Redesigning a minibinder for a bacterial gamma-butyrobetaine hydroxylase-like N-terminal domain-containing protein

Target sequence: MKRVPVPYRIQRLEDGRAIEIQWEAQGHLARYEARMLRLACLCAACVEEMSGRPMLDPAGVPEDVRALAVRLVGAYAVHFTWSDGHGTGIYPWERLLAICPCDECARRREADAQA

Starting binder sequence, 91 residues: RTIREVLREVPDLTLEEIAELFREVLEEEDEDGDAEVEVEPIELDGEEVYPFYLYSENSYYSIFLVKRGGRFYWDPDYYDYFAEALRRRRR

Co-folded model of the target and the binder:
């Protein structure tokens, strides 16, 4: 069973245009673009819980959306306050790792999708 | 000075000194924000573990120190052990 680490460091970059997560004290750095994270929100306003259907219209999310604030939630997740006024999304570490954009994680997802 | 540089010196420091140095480093990293340092000691499998959570405007750190023989030590591999022990305590 694959473990989901508690991140060593989270950093808000470029006035909130990106979030950097360092998953381990000695590596596994990932830069998450703010718009990618905003589009990945799983709150009830963005995703219909029973069906999983996306309710968020990507065209309605500004290209220059920023994470204005970052807050740890219960040591298991992070919350972002978005510049488009959205602030109901909580991102569990499992979600953030599953969508991690670093080269290693992206390559792993591609390999899994082709199986 | 960086968090990693402070971590190399922690065996010679008290809890209060460690917290102050962490705060100073974060305030230097993020000039616009006040730094906050939280620590809640816990016992995990006979070890005294000190989870430090460091907060500033733009940076958040999770640092786990272990106290042995009256001194603090940082072990970067302790993240896996700590996460597993916390899951067991959820029962």
């Amino acid at each position: 069973m694959k473990r989901v680490p508690v991140p060593y460091r989270i950093q808000r970059l470029e006035d909130g245009r990106a979030i950097e997560i360092q998953w381990e004290a000695q590596g596994h750095l990932a830069r998450y673009e703010a718009r990618m994270l905003r589009l990945a929100c799983l709150c009830a306003a963005c995703v219909e819980e029973m069906s999983g259907r996306p309710m968020l219209d990507p065209a309605g999310v500004p290209e220059d959306v920023r994470a204005l604030a970052v807050r740890l939630v219960g040591a298991y997740a992070v919350h972002f306050t978005w510049s488009d006024g959205h602030g109901t999304g909580i991102y569990p570490w499992e979600r953030l790792l599953a969508i991690c954009p670093c080269d290693e994680c992206a390559r792993r997802r591609e390999a899994d999708a082709q199986a | 000075r960086t968090i990693r540089e402070v971590l190399r010196e922690v065996p010679d420091l008290t809890l209060e000194e460690i917290a102050e140095l962490f705060r100073e480093v974060l305030e230097e990293e993020d000039e616009d924000g006040d730094a906050e340092v939280e620590v809640e000691p816990i016992e995990l499998d006979g070890e005294e573990v000190y989870p430090f959570y460091l907060y500033s405007e733009n940076s958040y750190y999770s640092i786990f120190l272990v106290k042995r023989g009256g001194r603090f030590y940082w072990d970067p591999d302790y993240y896996d052990y700590f996460a597993e022990a916390l899951r067991r305590r959820r029962r």

The site centers on the target strand running from Y8 to R12. Binder residues S62, Y60 and N58 pair with it through backbone hydrogen bonds to target Y8, I10 and R12, respectively. Alongside, binder Y55 and Y60 rest against the hydrophobic target residues L72 and V70, while binder Y61 and Y79 meet target Y8. Farther out, binder W74 touches target A25, binder D80 forms a salt bridge with target R3, and binder R90 hydrogen-bonds to target Y76.

All structures and effects on binding described here are computed, and none has been tested by experiment.

1. The mutations Y53R, Y79N and R87M together greatly increase predicted affinity. Binder R87 had no lasting contact, whereas M87 lies against target V6, A75, Y76 and W93, a hydrophobic patch suited to a flexible, uncharged side chain. Binder R53 newly grazes target G74 and A75, and N79 only brushes target Y8, where the tyrosine had packed. The binder shifts, and its D80 exchanges the salt bridge to target R3 for a hydrogen bond to the target A25 backbone. Methionine is a plausible contributor, but its effect is not isolated. All three mutations are carried forward.

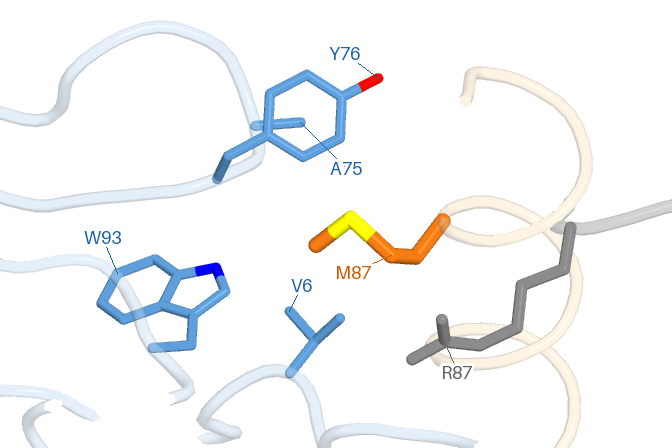
R87M beside target V6, A75, Y76 and W93, with the old binder laid onto the new pose, the old side chain gray, the new one orange and target residues blue. Throughout, dashed lines are the polar contacts of just the one model drawn; the discussion ignores those that don't recur across predictions.

2. With A83I and R90W, the design ranks far lower than the best design so far. Binder A83 had rested on target V6, while R90 no longer held a stable contact. The variant cannot be placed reliably on the target, so there are no new contacts to interpret. Either the branched isoleucine in the helix or the bulky tryptophan could be responsible. Neither is kept.

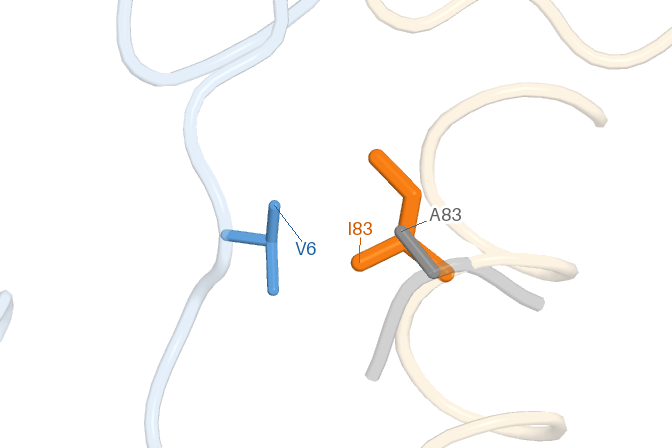
A83I beside target V6.

3. Introducing P76Y and N79F sharply decreases predicted affinity. Binder P76 had packed against target Q26, and N79 had lightly touched target Y8 and A25. No dependable binding arrangement emerges for the variant. The aromatic rings may crowd this region, or losing proline may loosen the binder's loop, and the pair is discarded.

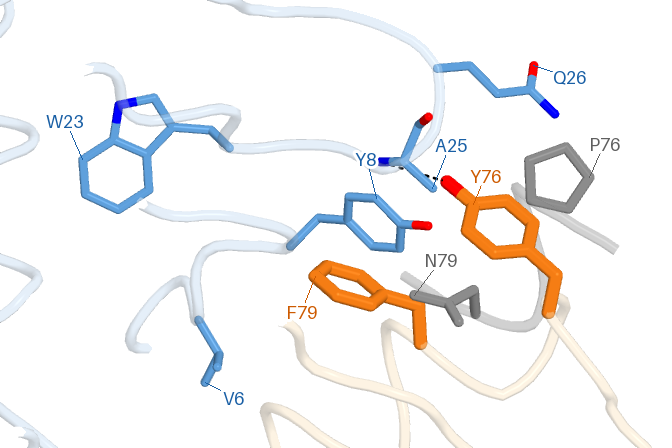
N79F and P76Y with target V6, Y8, W23, A25 and Q26.

4. W74H and D80K leave predicted affinity about the same. Binder H74 touches target A25 more lightly than tryptophan did. Binder K80 still packs against target E24 and removes the pairing of negative charges there, but loses the hydrogen bond to target A25. As the binder shifts, it gains hydrogen bonds to target V70 and G74 and gives up packing on target V6 and L72. Gains and losses may cancel, and the best design so far stands.

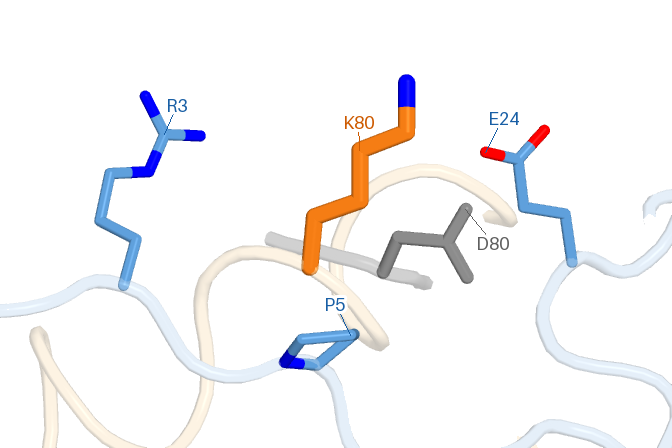
D80K near target R3, P5 and E24, with the old binder laid onto the new pose.

5. The variant carrying E84R and M87F ranks much lower and is dropped. Binder E84 had formed a salt bridge with target R3, so arginine replaces an attraction with neighboring positive charges. Binder F87 retains target V6, A75 and Y76 but loses W93, perhaps because a rigid ring follows the surface less well than methionine. Either change could contribute.

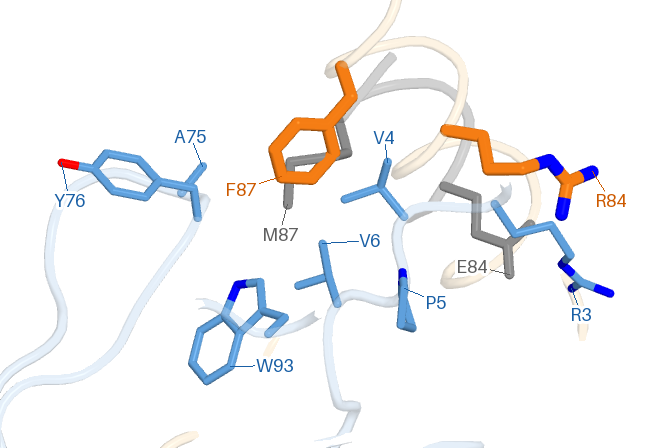
M87F and E84R with target R3, P5, V6, A75, Y76 and W93.

6. Combining E29F, E57L and R88A makes little difference to the ranking. Binder F29 gives up a salt bridge with target R9, L57 grazes target R12 as glutamate did, and A88 removes a positive charge near target R3. Hydrogen bonds appear at target Q11 while another disappears at target R9. These changes may be minor or may offset one another, and none is retained.

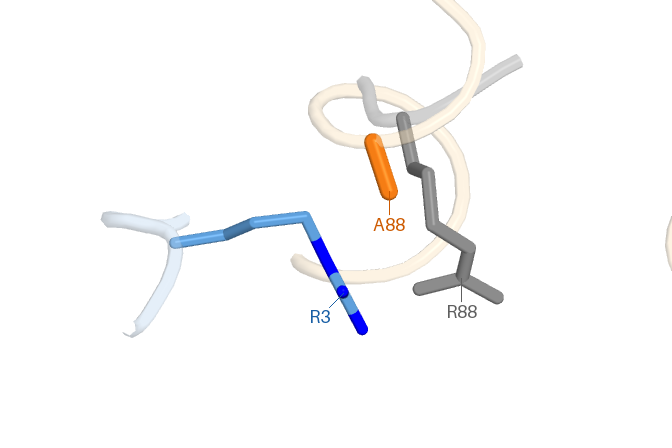
R88A beside target R3.

7. After D80A and R91Q, predicted affinity decreases. Binder A80 relieves the like-charge pairing with target E24, but also loses the packing there and the hydrogen bond to the target A25 backbone. Binder Q91 loses the arginine's faint contacts with target Y76 and E94. The lost interactions may outweigh the relief, and the variant is set aside.

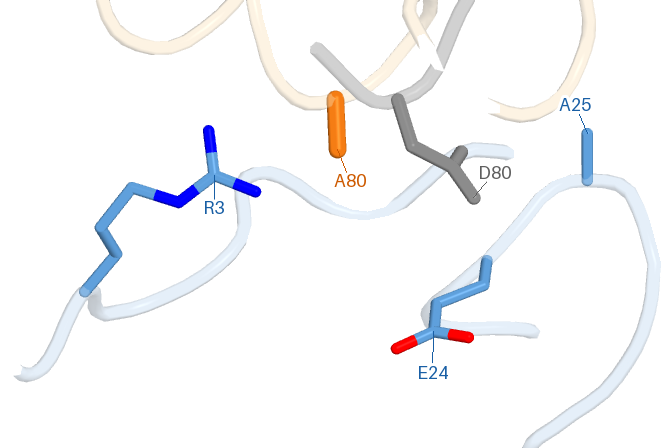
D80A with target R3, E24 and A25.

8. L7A paired with W74K ranks far lower. Binder L7 had grazed target Y8 and W74 had packed against target A25, and neither replacement maintains a contact. The binder shifts, gaining contacts at target R71 and L72 but losing the backbone bond between its S62 and target Y8. The original hydrophobic side chains may help support the binder's pairing strand, and both stay.

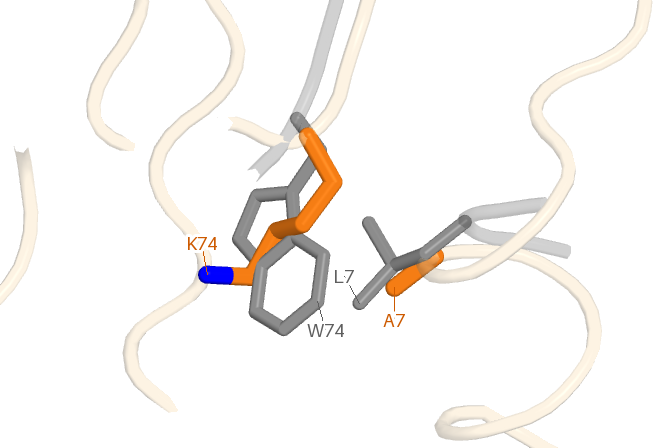
W74K and L7A, with the old binder laid onto the new pose.

9. R4F and P76Q produce a large decrease in predicted affinity. Binder F4 packs against target A25 and Q26 but cannot supply arginine's hydrogen bond to the A25 backbone. Binder Q76 now bonds to that backbone and touches target E24. Because the lost bond is apparently replaced, the contacts do not readily explain so large a drop. Both mutations are rejected.

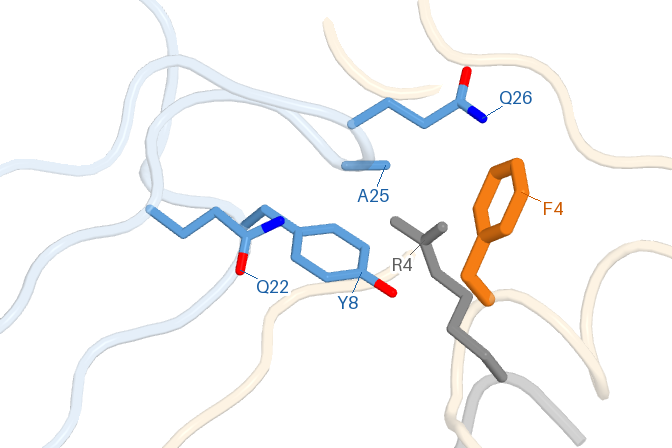
R4F with target Y8, Q22, A25 and Q26.

10. When Y60S and Y61Q are made together, the design ranks much lower. Binder Y60 had paired with the target I10 backbone and packed against target I10 and L72, while Y61 had covered target Y8 and R9. Neither replacement holds a contact, and the binder sits differently. Although serine can make the same backbone bonds as tyrosine, strand pairing here seems to need side-chain packing as well. The variant is discarded.

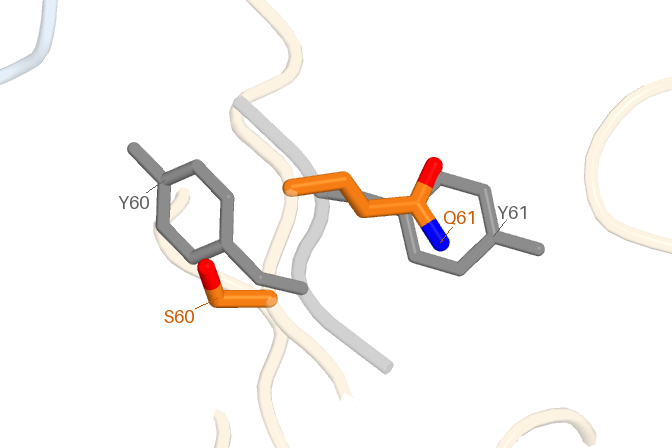
Y60S and Y61Q, with the old binder laid onto the new pose.

11. With Y60I and A83P, predicted affinity increases. Binder I60 preserves the backbone bond to target I10 and packs against target V70 and L72. Isoleucine favors strands, and its aliphatic side chain suits those neighbors. Binder P83 keeps alanine's contact with target V6 and adds target Y76. Elsewhere, binder R53 engages target L72 and the G74 backbone, binder I63 meets target Y8, and binder D80 leaves target E24. The credit cannot be divided, and both mutations enter the best design so far.

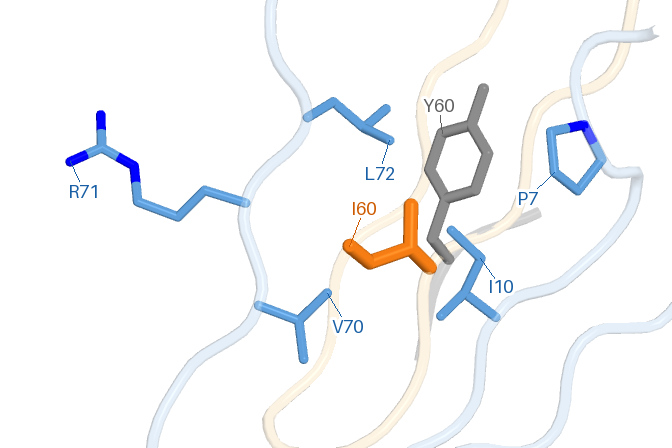
Y60I with target P7, I10, V70, R71 and L72.

12. S59A and S62M give a design that ranks about level with the best design so far. Binder A59 packs against target Q11. Binder M62 keeps the backbone bond to target Y8 and reaches target V6, P7, I10, L72 and W93, although binder P83 loses target V6. The extra hydrophobic contact brings no clear predicted benefit, possibly because it displaces existing packing. Neither mutation is adopted.

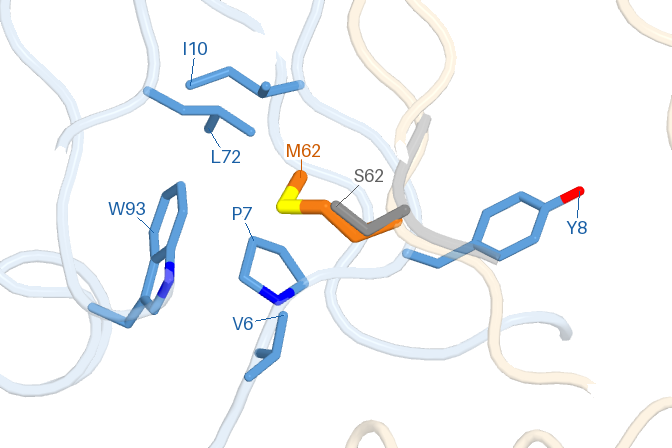
S62M among target V6, P7, Y8, I10, L72 and W93.

13. Under D80K and M87R, predicted affinity is essentially unchanged. Binder K80 packs against target E24, where the aspartate had only skimmed target R3, V4 and P5. Binder R87 makes no lasting contact, but by this stage M87 merely grazes target Y76. That may explain why reversing a mutation from trial 1 costs so little: the value of a residue depends on the design around it. D80 and M87 remain in the binder.

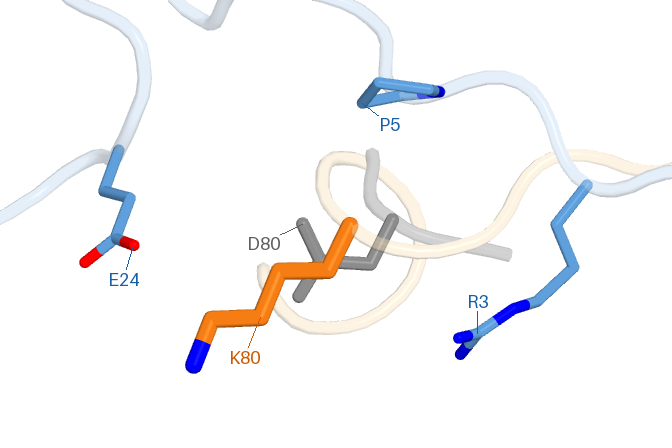
D80K near target R3, P5 and E24.

14. The pair N79H and A85L ranks about the same. Binder N79 now hydrogen-bonds to the target V6 backbone, partly through its own backbone, and histidine preserves this bonding while adding contact with target Y8. Binder position 85 stays out of the interface as either alanine or leucine. The conserved bonds plausibly account for the tolerance, and the mutations are not carried forward.

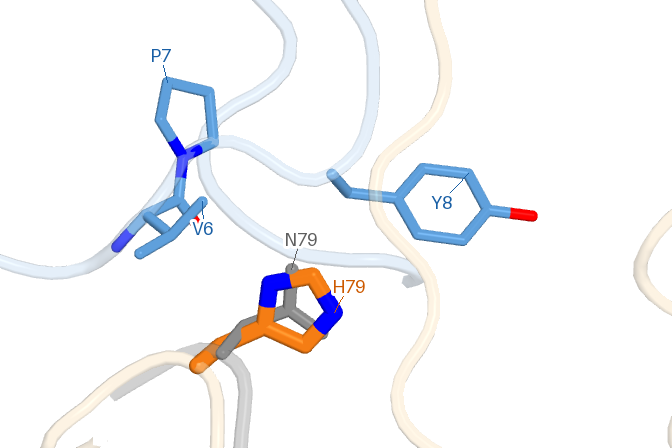
N79H beside target V6, P7 and Y8.

15. I3F, L7N and N58T together decrease predicted affinity steeply. Binder T58 keeps the backbone pairing with target R12 but loses asparagine's additional hydrogen bond to it. Binder F3 grazes target Y8 as isoleucine did, N7 loses leucine's light contact there, and binder R4 releases the target A25 backbone. The cost may lie in the lost bonds or in disturbed packing of the binder's first helix. None of the three is kept.

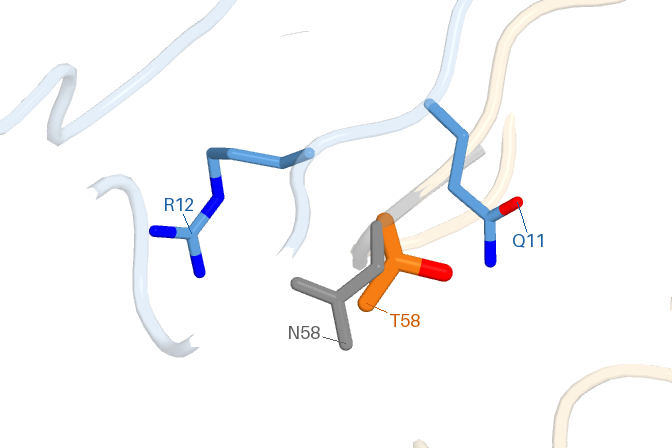
N58T beside target Q11 and R12.

16. Making R4K and Y61F has no appreciable effect on predicted affinity. Binder K4 donates a hydrogen bond to the target A25 backbone, just as arginine did. Binder F61 loses the hydrogen bond to target R9 but still lies against target Y8 and R9, suggesting that the ring matters more than the hydroxyl. The best design so far is unchanged.

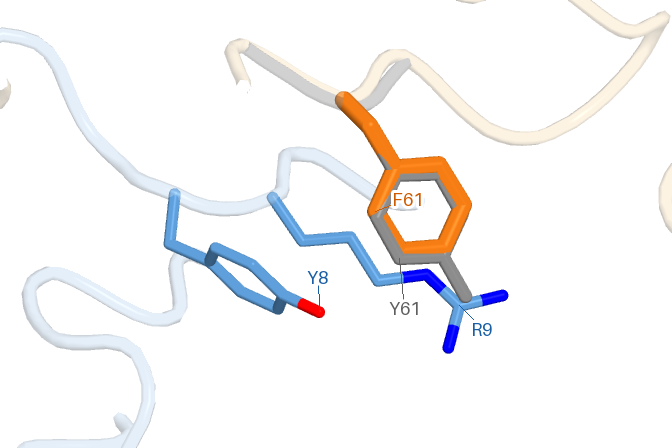
Y61F beside target Y8 and R9.

17. A design with S59A and Y81F ranks far lower and is dropped. Binder S59 had lightly touched target R9, I10 and Q11, and Y81 had packed against target R3. The variant has no reliable placement, so its contacts offer no explanation. Because S59A was tolerated in trial 12, suspicion falls on losing the hydroxyl of binder Y81, although Y81F is not tested alone.

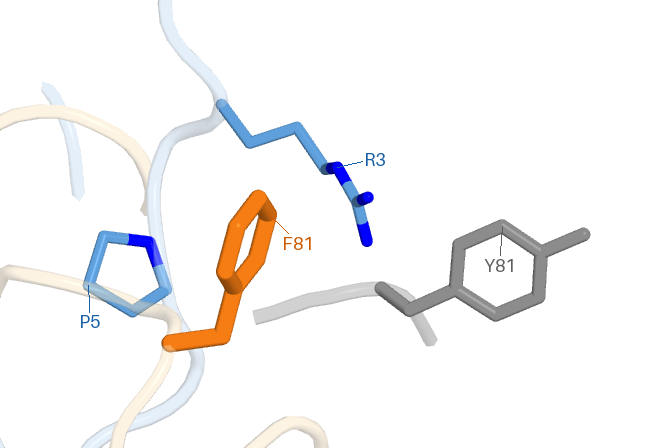
Y81F near target R3 and P5, with the variant laid onto the earlier design's pose.

18. Following I3Y and I60E, predicted affinity decreases greatly. Binder E60 loses both the backbone bond to target I10 and the packing on target V70 and L72. Binder Y3 loses a faint contact with target Y8, and the binder takes up a different position. The cost of burying a charge against hydrophobic residues is a likely cause, consistent with the polar replacement in trial 10. Both mutations are rejected.

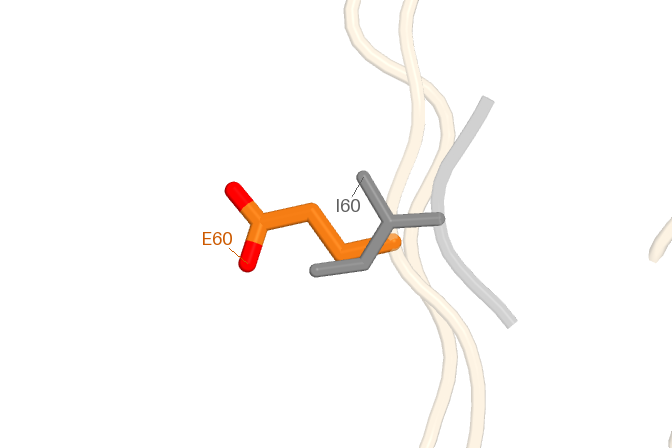
I60E, with the old binder laid onto the new pose.

19. D80A combined with P83L ranks higher, and both mutations are kept. Binder L83 retains target V6 and Y76 and extends to target V4 and A75, while binder F82 gains contact with target V6. Leucine suits a helix and appears to cover this hydrophobic patch more fully than proline. Binder A80 only brushes target V4 and P5. Unlike in trial 7, the aspartate it replaces had no hydrogen bond to lose, which may make D80A easier to accept here.

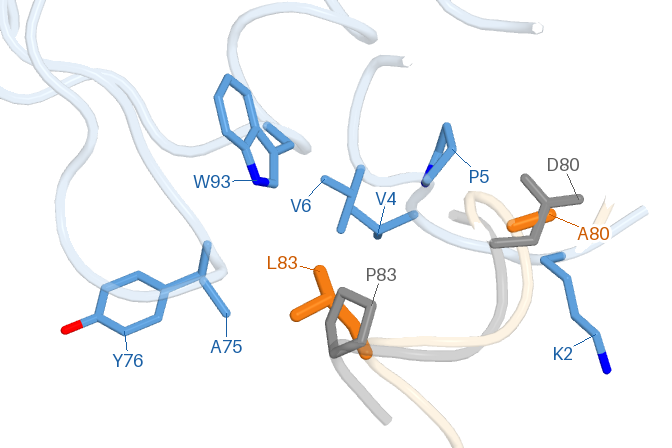
P83L and D80A with target K2, V4, P5, V6, A75, Y76 and W93.

The design from trial 19 is the best overall. It carries Y53R, Y60I, Y79N, D80A, A83L and R87M, ranks far higher than the starting binder, and has a confidently predicted interface.

Final binder sequence: RTIREVLREVPDLTLEEIAELFREVLEEEDEDGDAEVEVEPIELDGEEVYPFRLYSENSIYSIFLVKRGGRFYWDPDYNAYFLEALMRRRR

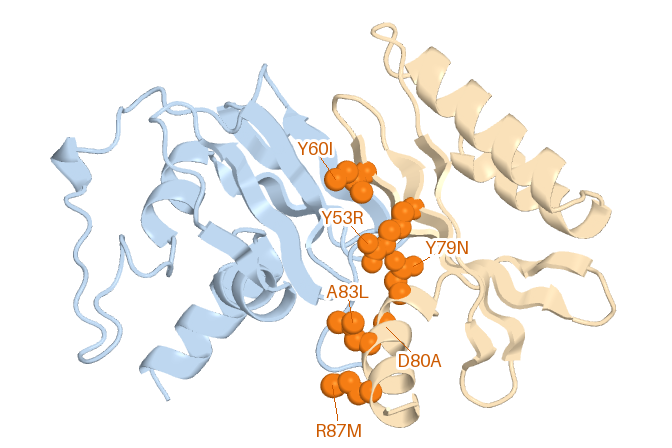
The whole final complex, with the target pale blue, the binder pale orange and side chains that differ from the start shown as orange spheres.

The predictions favor a binder that pairs with the target strand, using the backbone at binder positions 58, 60 and 62 to meet target R12, I10 and Y8. Side chains support that pairing: asparagine at binder 58 for an extra hydrogen bond, a hydrophobic residue such as isoleucine at 60 against target V70 and L72, and an aromatic ring at 61 over target Y8 and R9. Binder R53 and Y55 flank target L72, with the arginine also bonding to the target G74 backbone.

The predictions also favor hydrophobic cover for target V4, V6, A75 and Y76, supplied by binder L83 with help from F64 and F82 at target V6. Asparagine or histidine at binder 79 bonds to the target V6 backbone. Target A25 is met by arginine or lysine at binder 4 and a ring at binder 74. Binder positions 80, 85 and 87 appear tolerant in the later designs.

The predictions disfavor variants with serine or glutamate at binder 60, a positive charge at 84 facing target R3, or loss of binder L7, N58 or Y81. Hydrophobic bulk alone is no guarantee, since variants containing binder I83, F79 or F87 rank far lower. Every mutation is tried in company with others, so each of these preferences remains an inference.